# Reading a winged helix-turn-helix surface through a small helical binder

The binder covers a patch of the target with two characters. One side is acidic, with glutamates and aspartates exposed on helices and nearby loops. The other is greasy, built around a tryptophan and an isoleucine. The target is a winged helix-turn-helix domain-containing protein from Halobacteria, and the binder is an 80-residue helical miniprotein. Every structure and every outcome below is a computer prediction, not a laboratory measurement.

Target sequence: MSRKPARWMCTLDERILEHLSEDPWSTPKYMSRAIKLTASRGRVEERCLMLSQVGLIAPIFNDSNMYEITGEGEEYLDGELDAENRPRPSPRARQDR

Starting binder: MAEPNYLPPGSRRLRRELRTQRKKLRKLFRMLEQGADRAFLRRRLRQLQRVYDRRLAGDDSEEVREIKRMLDEAWRRLNQ

In the starting model, binder helix 1 lies along the acidic side. Its R12, R16 and R19 reach target E74, E75, D78 and E80, while K23, K24, K27 and R30 pair with target E22, E68 and D23. Binder L28 and M31 pack on target W25. Helix 2 adds F40 against I60 and M66, R44 against W25 and I60, and L48 against W25. This design is the first running best.

## R16Y + K24A + M31A

All three mutations sit on binder helix 1. R16 packs on target E74 and E75 and forms salt bridges with D78 and E80. K24 packs on P24 and W25 and pairs with E68, and M31 packs on W25. Scoring of R16Y + K24A + M31A against the target places it far below the running best in predicted binding, so the running best stays. The model finds no reliable placement for this candidate, leaving no new contacts to read. A likely factor is the loss of two positive charges facing acidic residues.

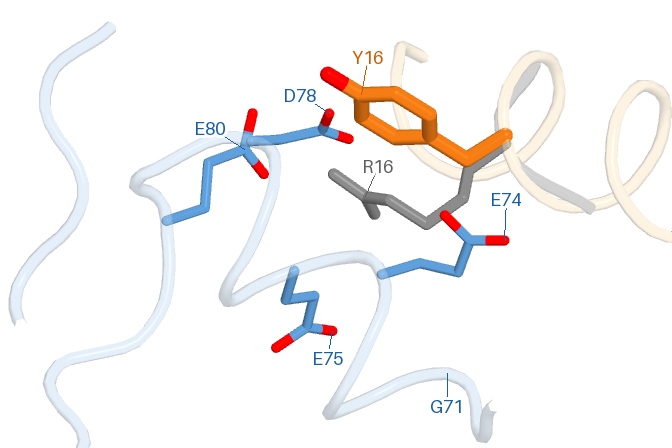
Close-up of R16Y laid onto the earlier design's pose, with the old side chain gray, the new one orange and target residues G71, E74, E75, D78 and E80 blue. These views use one predicted model apiece and draw its polar contacts as dashes; a bond that most other predictions lack is treated as absent in the text.

## R16Q + R19L + K23G

R16 makes the acidic contacts just described, and R19 pairs with target D78. K23 packs on E22, forms a salt bridge with it, and hydrogen-bonds through its side chain to the backbone of S21. If R16Q + R19L + K23G goes ahead, the running best is expected to be by far the better binder of the target, and it is kept. The docked arrangement is again lost. All three replacements are uncharged, which probably suits this acidic surface poorly.

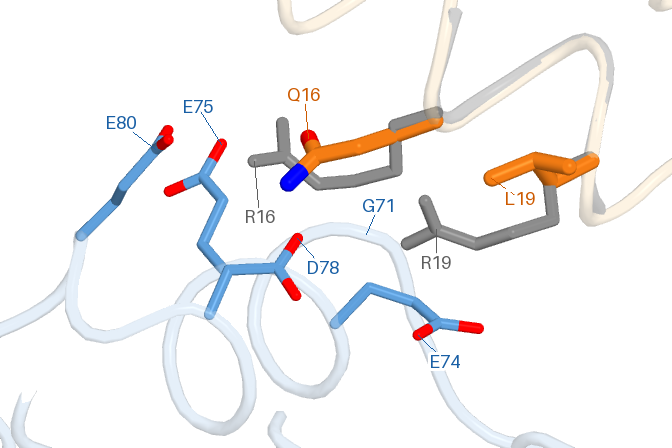
Close-up of R16Q and R19L laid onto the earlier design's pose, with target residues G71, E74, E75, D78 and E80.

## R19Y + K23I + K24R + R44D

R19 pairs with target D78, K23 with E22, and K24 with E68 while packing on P24 and W25. On helix 2, R44 packs on W25 and I60. When R19Y + K23I + K24R + R44D is modeled, the complex with the target is predicted to be strongly destabilized; the running best is unchanged. No trustworthy pose emerges. K24R keeps its charge, so the trouble more likely lies with its companions, which remove positive charge or, at 44, reverse it.

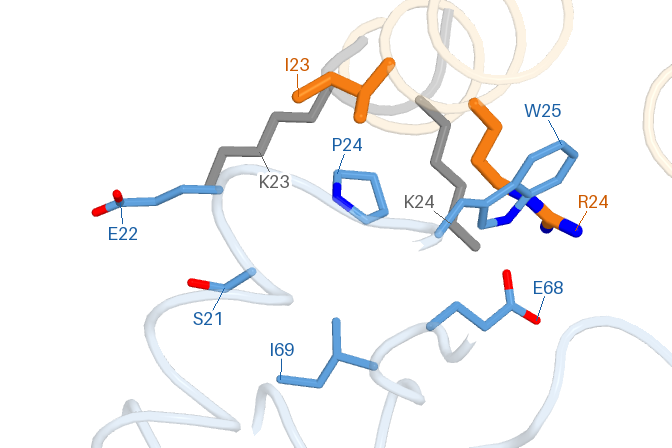
Close-up of K24R and K23I, with target residues S21, E22, P24, W25, E68 and I69.

## R16K + R19K + K23Y

The same acidic contacts are at stake: R16 with target E74, E75, D78 and E80, R19 with D78, and K23 with S21 and E22. Scoring of R16K + R19K + K23Y against the target places it far below the running best, as a prediction, and nothing is carried forward. The model cannot settle the binder on the surface. Two mutations preserve charge, so charge alone doesn't explain the result; tyrosine at 23 cannot replace lysine's salt bridge with E22, which may contribute.

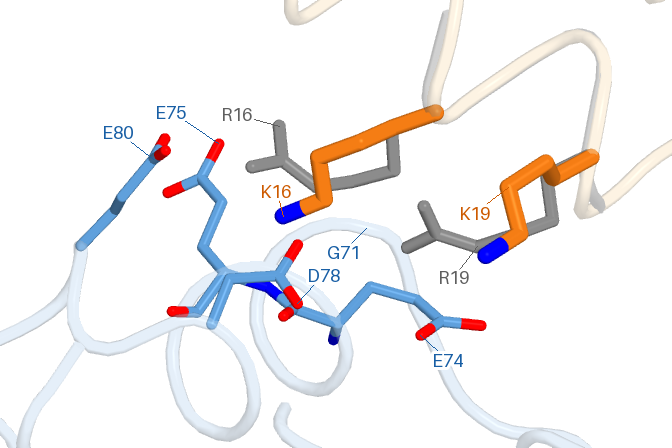
Close-up of R16K and R19K laid onto the earlier design's pose, with target residues G71, E74, E75, D78 and E80.

## R12P + E33A + R44L

R12, near the start of helix 1, packs on target E80 and forms a salt bridge with it. E33, later in that helix, has no steady target contact. R44 on helix 2 packs on W25 and I60. If R12P + E33A + R44L goes ahead, the running best is predicted to be outperformed as a binder of the target, so this candidate becomes the new running best.

P12 loses the E80 contact and A33 still touches nothing steadily. L44 packs on W25 and F61, F40 and R43 now also pack on F61, and K27 gains a side-chain hydrogen bond to the backbone of W25. A nonpolar leucine plausibly suits these aromatic neighbors, though the three mutations are not separated.

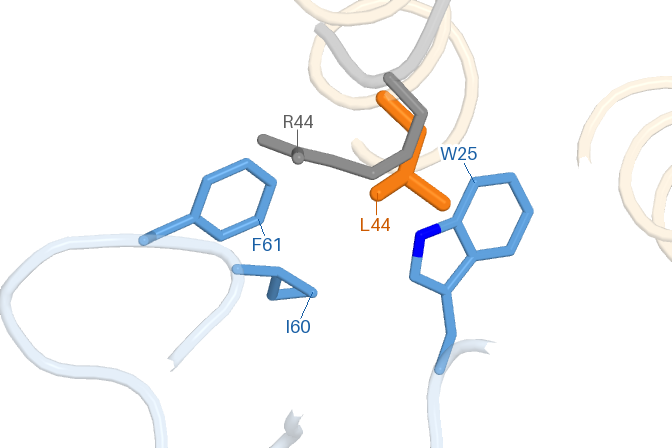
Close-up of R44L, with target residues W25, I60 and F61.

## K23D + F40H + Q47G + L48F

K23 holds target E22 and the backbone of S21. On helix 2, F40 packs on I60 and F61, Q47 packs on F61 and hydrogen-bonds through its side chain to the backbone of I60, and L48 packs on W25. When K23D + F40H + Q47G + L48F is modeled, the complex with the target is predicted to be strongly destabilized, and the running best stands. There is no dependable pose. Aspartate at 23 would put negative charge near E22, a likely source of repulsion.

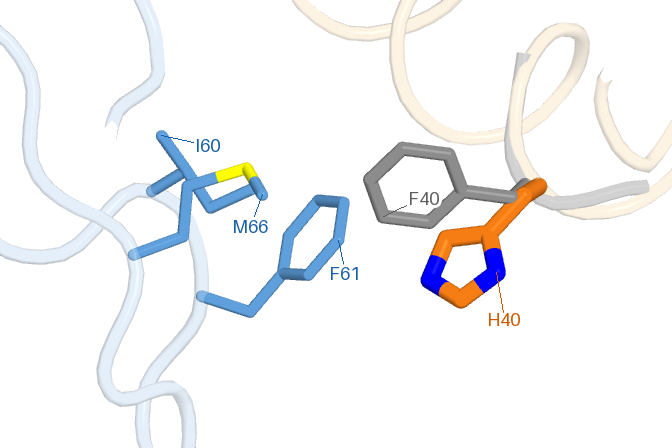
Close-up of F40H laid onto the earlier design's pose, with target residues I60, F61 and M66.

## K24P + K27T + R43N + L48E

K24 pairs with target E68 and packs on P24 and W25. K27 pairs with D23, packs on P24 and W25, and hydrogen-bonds to both of their backbones. R43 packs on F61 and L48 on W25. Scoring of K24P + K27T + R43N + L48E against the target places it far below the running best in predicted binding, so it is dropped. The binding arrangement dissolves in the model. Proline inside helix 1 probably disturbs the helix that carries most of the charged contacts.

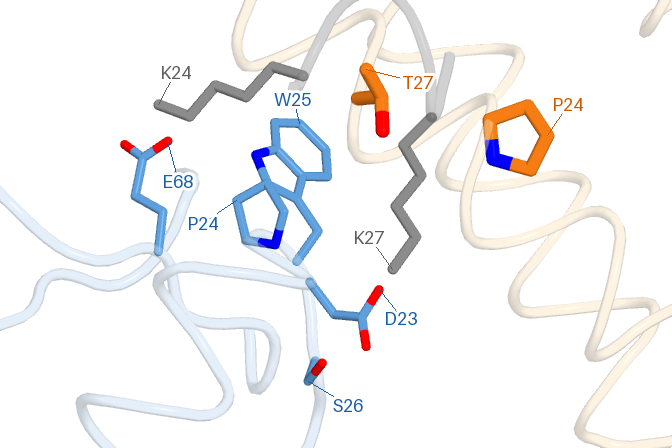
Close-up of K27T and K24P, with target residues D23, P24, W25, S26 and E68.

## L7A + R16Y + T20S + R50A

R16 packs on target E74 and E75 and pairs with D78. T20, also on helix 1, only grazes E74. L7, in a loop, and R50, on helix 2, have no steady contact. If L7A + R16Y + T20S + R50A goes ahead, the running best is predicted to be the better binder of the target, by a plain margin, and it stays.

This time the pose holds. Y16 packs on E74, E75 and D78 and hydrogen-bonds to D78, while S20 touches nothing steadily. R13 gains a salt bridge with E72, and K23 packs on S21. Tyrosine fills the space but carries no positive charge, which may explain part of the loss.

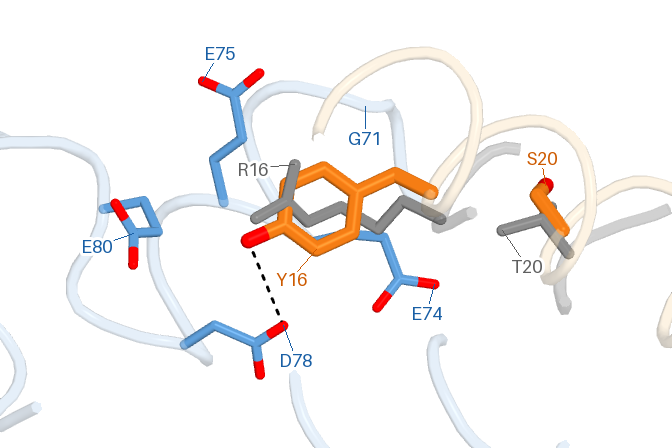
Close-up of R16Y and T20S, with target residues G71, E74, E75, D78 and E80.

## K27V + R30P + F40W

K27 pairs with target D23 and grips P24 and W25. R30, nearby on helix 1, makes only fleeting contact with D23. F40 on helix 2 packs on I60 and F61. When K27V + R30P + F40W is modeled, the complex with the target is predicted to be strongly destabilized; the running best remains. No convincing placement survives. Valine cannot form K27's salt bridge or its side-chain hydrogen bonds, a probable cost, though the other two mutations may matter as much.

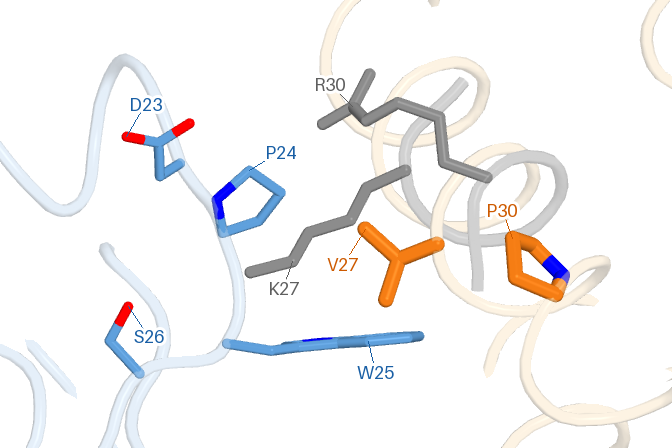
Close-up of K27V and R30P, with target residues D23, P24, W25 and S26.

## M1Q + E17A + T20S + K68A

M1, in a loop, E17, on helix 1, and K68, on helix 3, have no steady target contact. T20 grazes target E74. Scoring of M1Q + E17A + T20S + K68A against the target places it above the running best in predicted binding, and it becomes the new running best. None of the four new residues touches the target steadily, so their contacts don't explain the gain, and no single mutation can be credited.

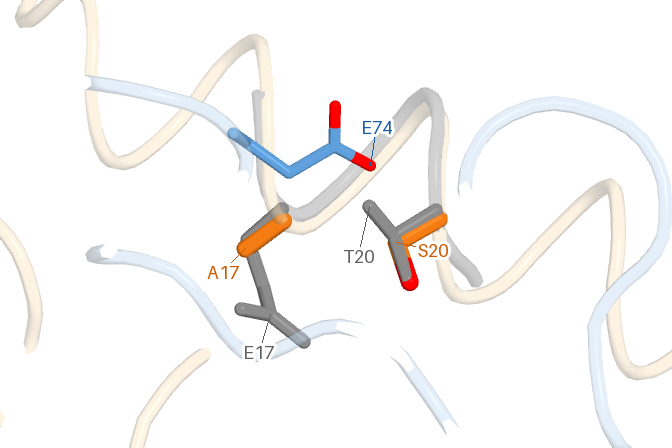
Close-up of T20S and E17A, with target residue E74.

## R16L + K27R + R43Y + Q47L

R16 packs on target E74, E75 and D78 and pairs with D78. K27 holds D23, P24 and W25. R43 packs on F61, and Q47 packs on F61 while hydrogen-bonding to the backbone of I60. If R16L + K27R + R43Y + Q47L goes ahead, the running best is predicted to be much the better binder of the target, and it is retained.

The pose survives, with altered contacts. L16 keeps the packing but loses the salt bridge. R27 keeps D23 and W25 but loses the backbone hydrogen bonds and P24. Y43 packs on F61 and hydrogen-bonds to the backbone of I60, whereas L47 only packs on I60. R13 packs on E75 and K24 reaches the backbone of I69, but F40 and L44 leave F61. The lost polar contacts probably outweigh the gains.

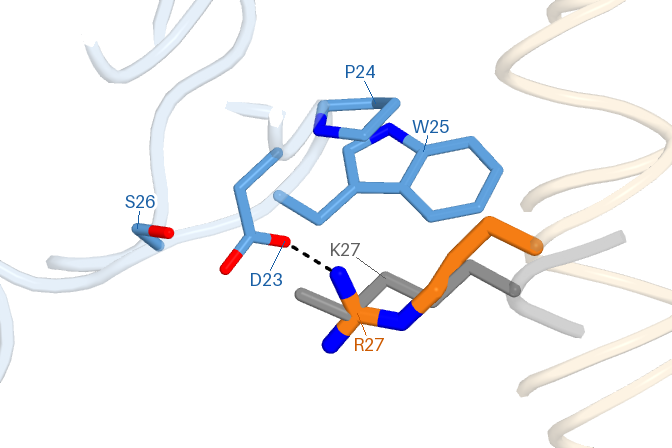
Close-up of K27R, with target residues D23, P24, W25 and S26.

## R13P + L28R + R43S + L48V

R13 on helix 1 pairs with target E75. L28 on the same helix and L48 on helix 2 pack on W25, and R43 packs on F61. When R13P + L28R + R43S + L48V is modeled, the complex with the target is predicted to be strongly destabilized, so the running best holds. The model offers no reliable pose. Proline at 13 removes the positive charge opposite E75, one plausible contributor among four.

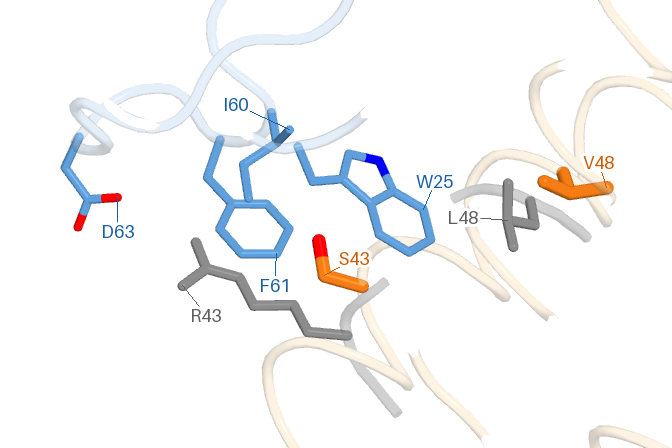
Close-up of R43S and L48V laid onto the earlier design's pose, with target residues W25, I60, F61 and D63.

## K27Q + M31Q + R43N + L48F

K27 holds target D23, P24 and W25. M31 and L48 pack on W25 from helices 1 and 2, and R43 packs on F61. Scoring of K27Q + M31Q + R43N + L48F against the target places it far below the running best, again as a prediction, and it goes no further. The interface cannot be placed with confidence. Glutamine at 27 is polar but uncharged, so it cannot keep the salt bridge with D23, a likely part of the loss.

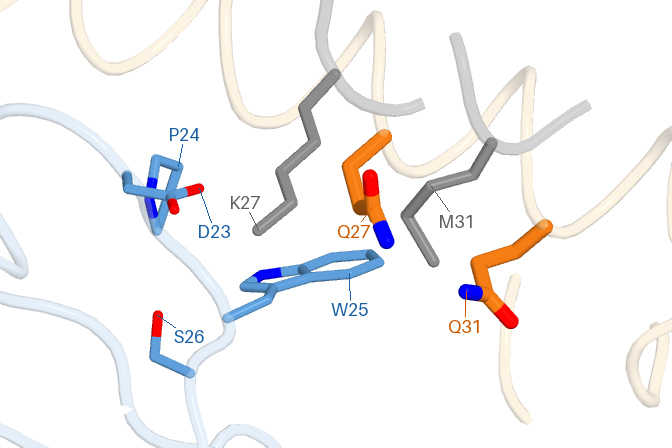
Close-up of K27Q and M31Q, with target residues D23, P24, W25 and S26.

## R13Y + R16N + L28I + Q47L

R13 pairs with target E75, and R16 with D78 while packing on E74, E75 and D78. L28 packs on W25, and Q47 holds F61 and the backbone of I60. If R13Y + R16N + L28I + Q47L goes ahead, the running best is predicted to be much the better binder of the target, and it is kept.

A pose remains, but Y13 merely brushes E75 and N16 has no steady contact. I28 still packs on W25, and L47 on F61 without the hydrogen bond. R30 now pairs with D23 and F40 packs on M66, while K27 and M31 lose W25 and F40 loses I60. Losing two arginines on the acidic side is a likely contributor.

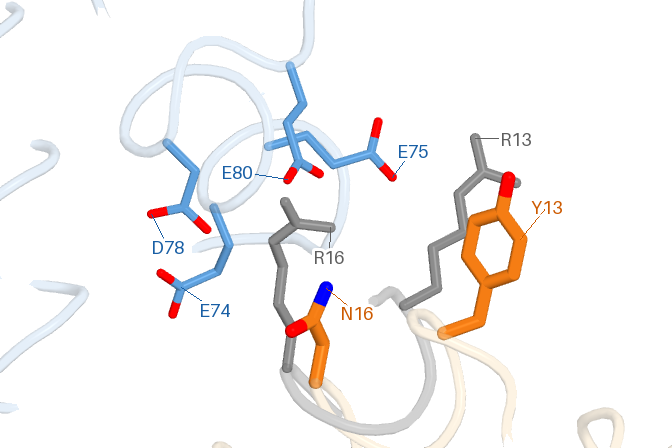
Close-up of R16N and R13Y, with target residues E74, E75, D78 and E80.

## K24Y + L28N + Q47M

K24 packs on target P24, W25 and E68 and pairs with E68. L28 packs on W25, and Q47 packs on F61 and hydrogen-bonds to the backbone of I60. When K24Y + L28N + Q47M is modeled, the complex with the target is predicted to be strongly destabilized, leaving the running best in place. No firm pose is found. Tyrosine at 24 has no positive charge for E68, and that may be one cause.

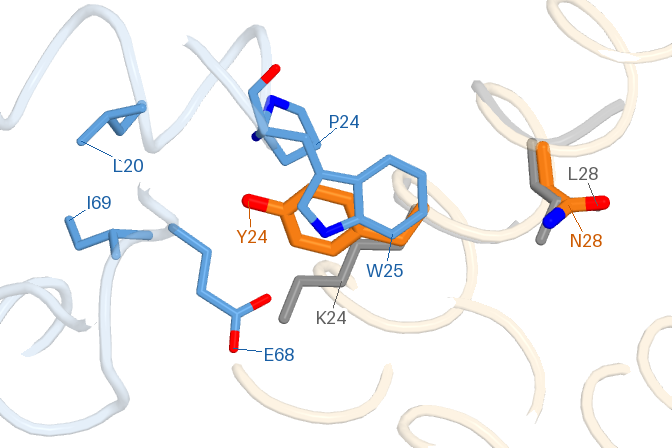
Close-up of K24Y and L28N laid onto the earlier design's pose, with target residues L20, P24, W25, E68 and I69.

## R16Y + K27L + L28F

R16 pairs with target D78 and packs on E74, E75 and D78. K27 pairs with D23 and holds P24 and W25, while L28 packs on W25. Scoring of R16Y + K27L + L28F against the target places it far below the running best in predicted binding, so the running best is unchanged. The placement is lost once more. Two positive charges facing acidic residues disappear together, which probably hurts.

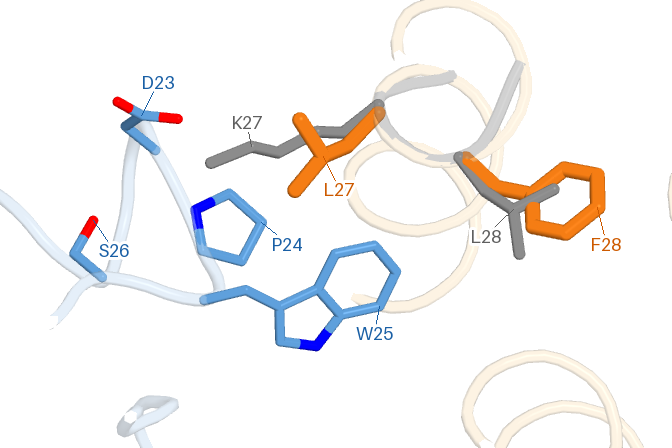
Close-up of K27L and L28F laid onto the earlier design's pose, with target residues D23, P24, W25 and S26.

## The overall best design

The best design is the M1Q + E17A + T20S + K68A candidate, which also carries R12P, E33A and R44L. It is predicted to bind far better than the starting design, with a confidently modeled interface.

Final binder: QAEPNYLPPGSPRLRRALRSQRKKLRKLFRMLAQGADRAFLRRLLRQLQRVYDRRLAGDDSEEVREIARMLDEAWRRLNQ

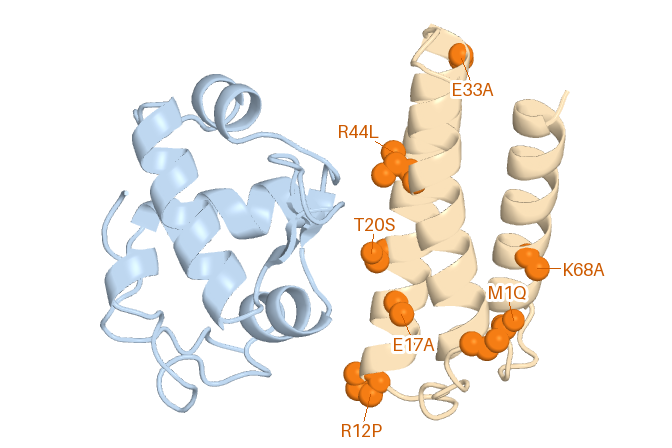
The whole final complex, with the target pale blue, the binder pale orange and the side chains that differ from the start shown as orange spheres.

## What this target wants from a binder

The predictions favor a positively charged helix 1 against the target's acidic side. R13 and R16 face E74, E75 and D78, K23 faces E22, K24 faces E68, and K27 faces D23. Charge is not the whole requirement: candidates with lysine at 16 or arginine at 24 or 27 also fare far worse, though always alongside other mutations. Keeping arginine at 16 and lysine at 24 and 27 is the safer reading. R19 is less clear, since its salt bridge is absent from the final interface.

Around W25, I60 and F61, the predictions favor nonpolar side chains: leucine at 28, 44 and 48, methionine at 31 and phenylalanine at 40. Size and shape may matter too, because candidates with isoleucine or phenylalanine at 28, valine or phenylalanine at 48, or tryptophan at 40 all score far worse. R43 packs on F61, and Q47 adds a hydrogen bond to the backbone of I60; no candidate that replaces either one improves.

The predictions advise against acidic residues facing this surface and against proline within helix 1, although P12, near its start, sits in an improved design. Positions 1, 17, 20, 33 and 68 appear freer to change. Because every candidate combines several mutations, these are leanings for each position, not isolated effects.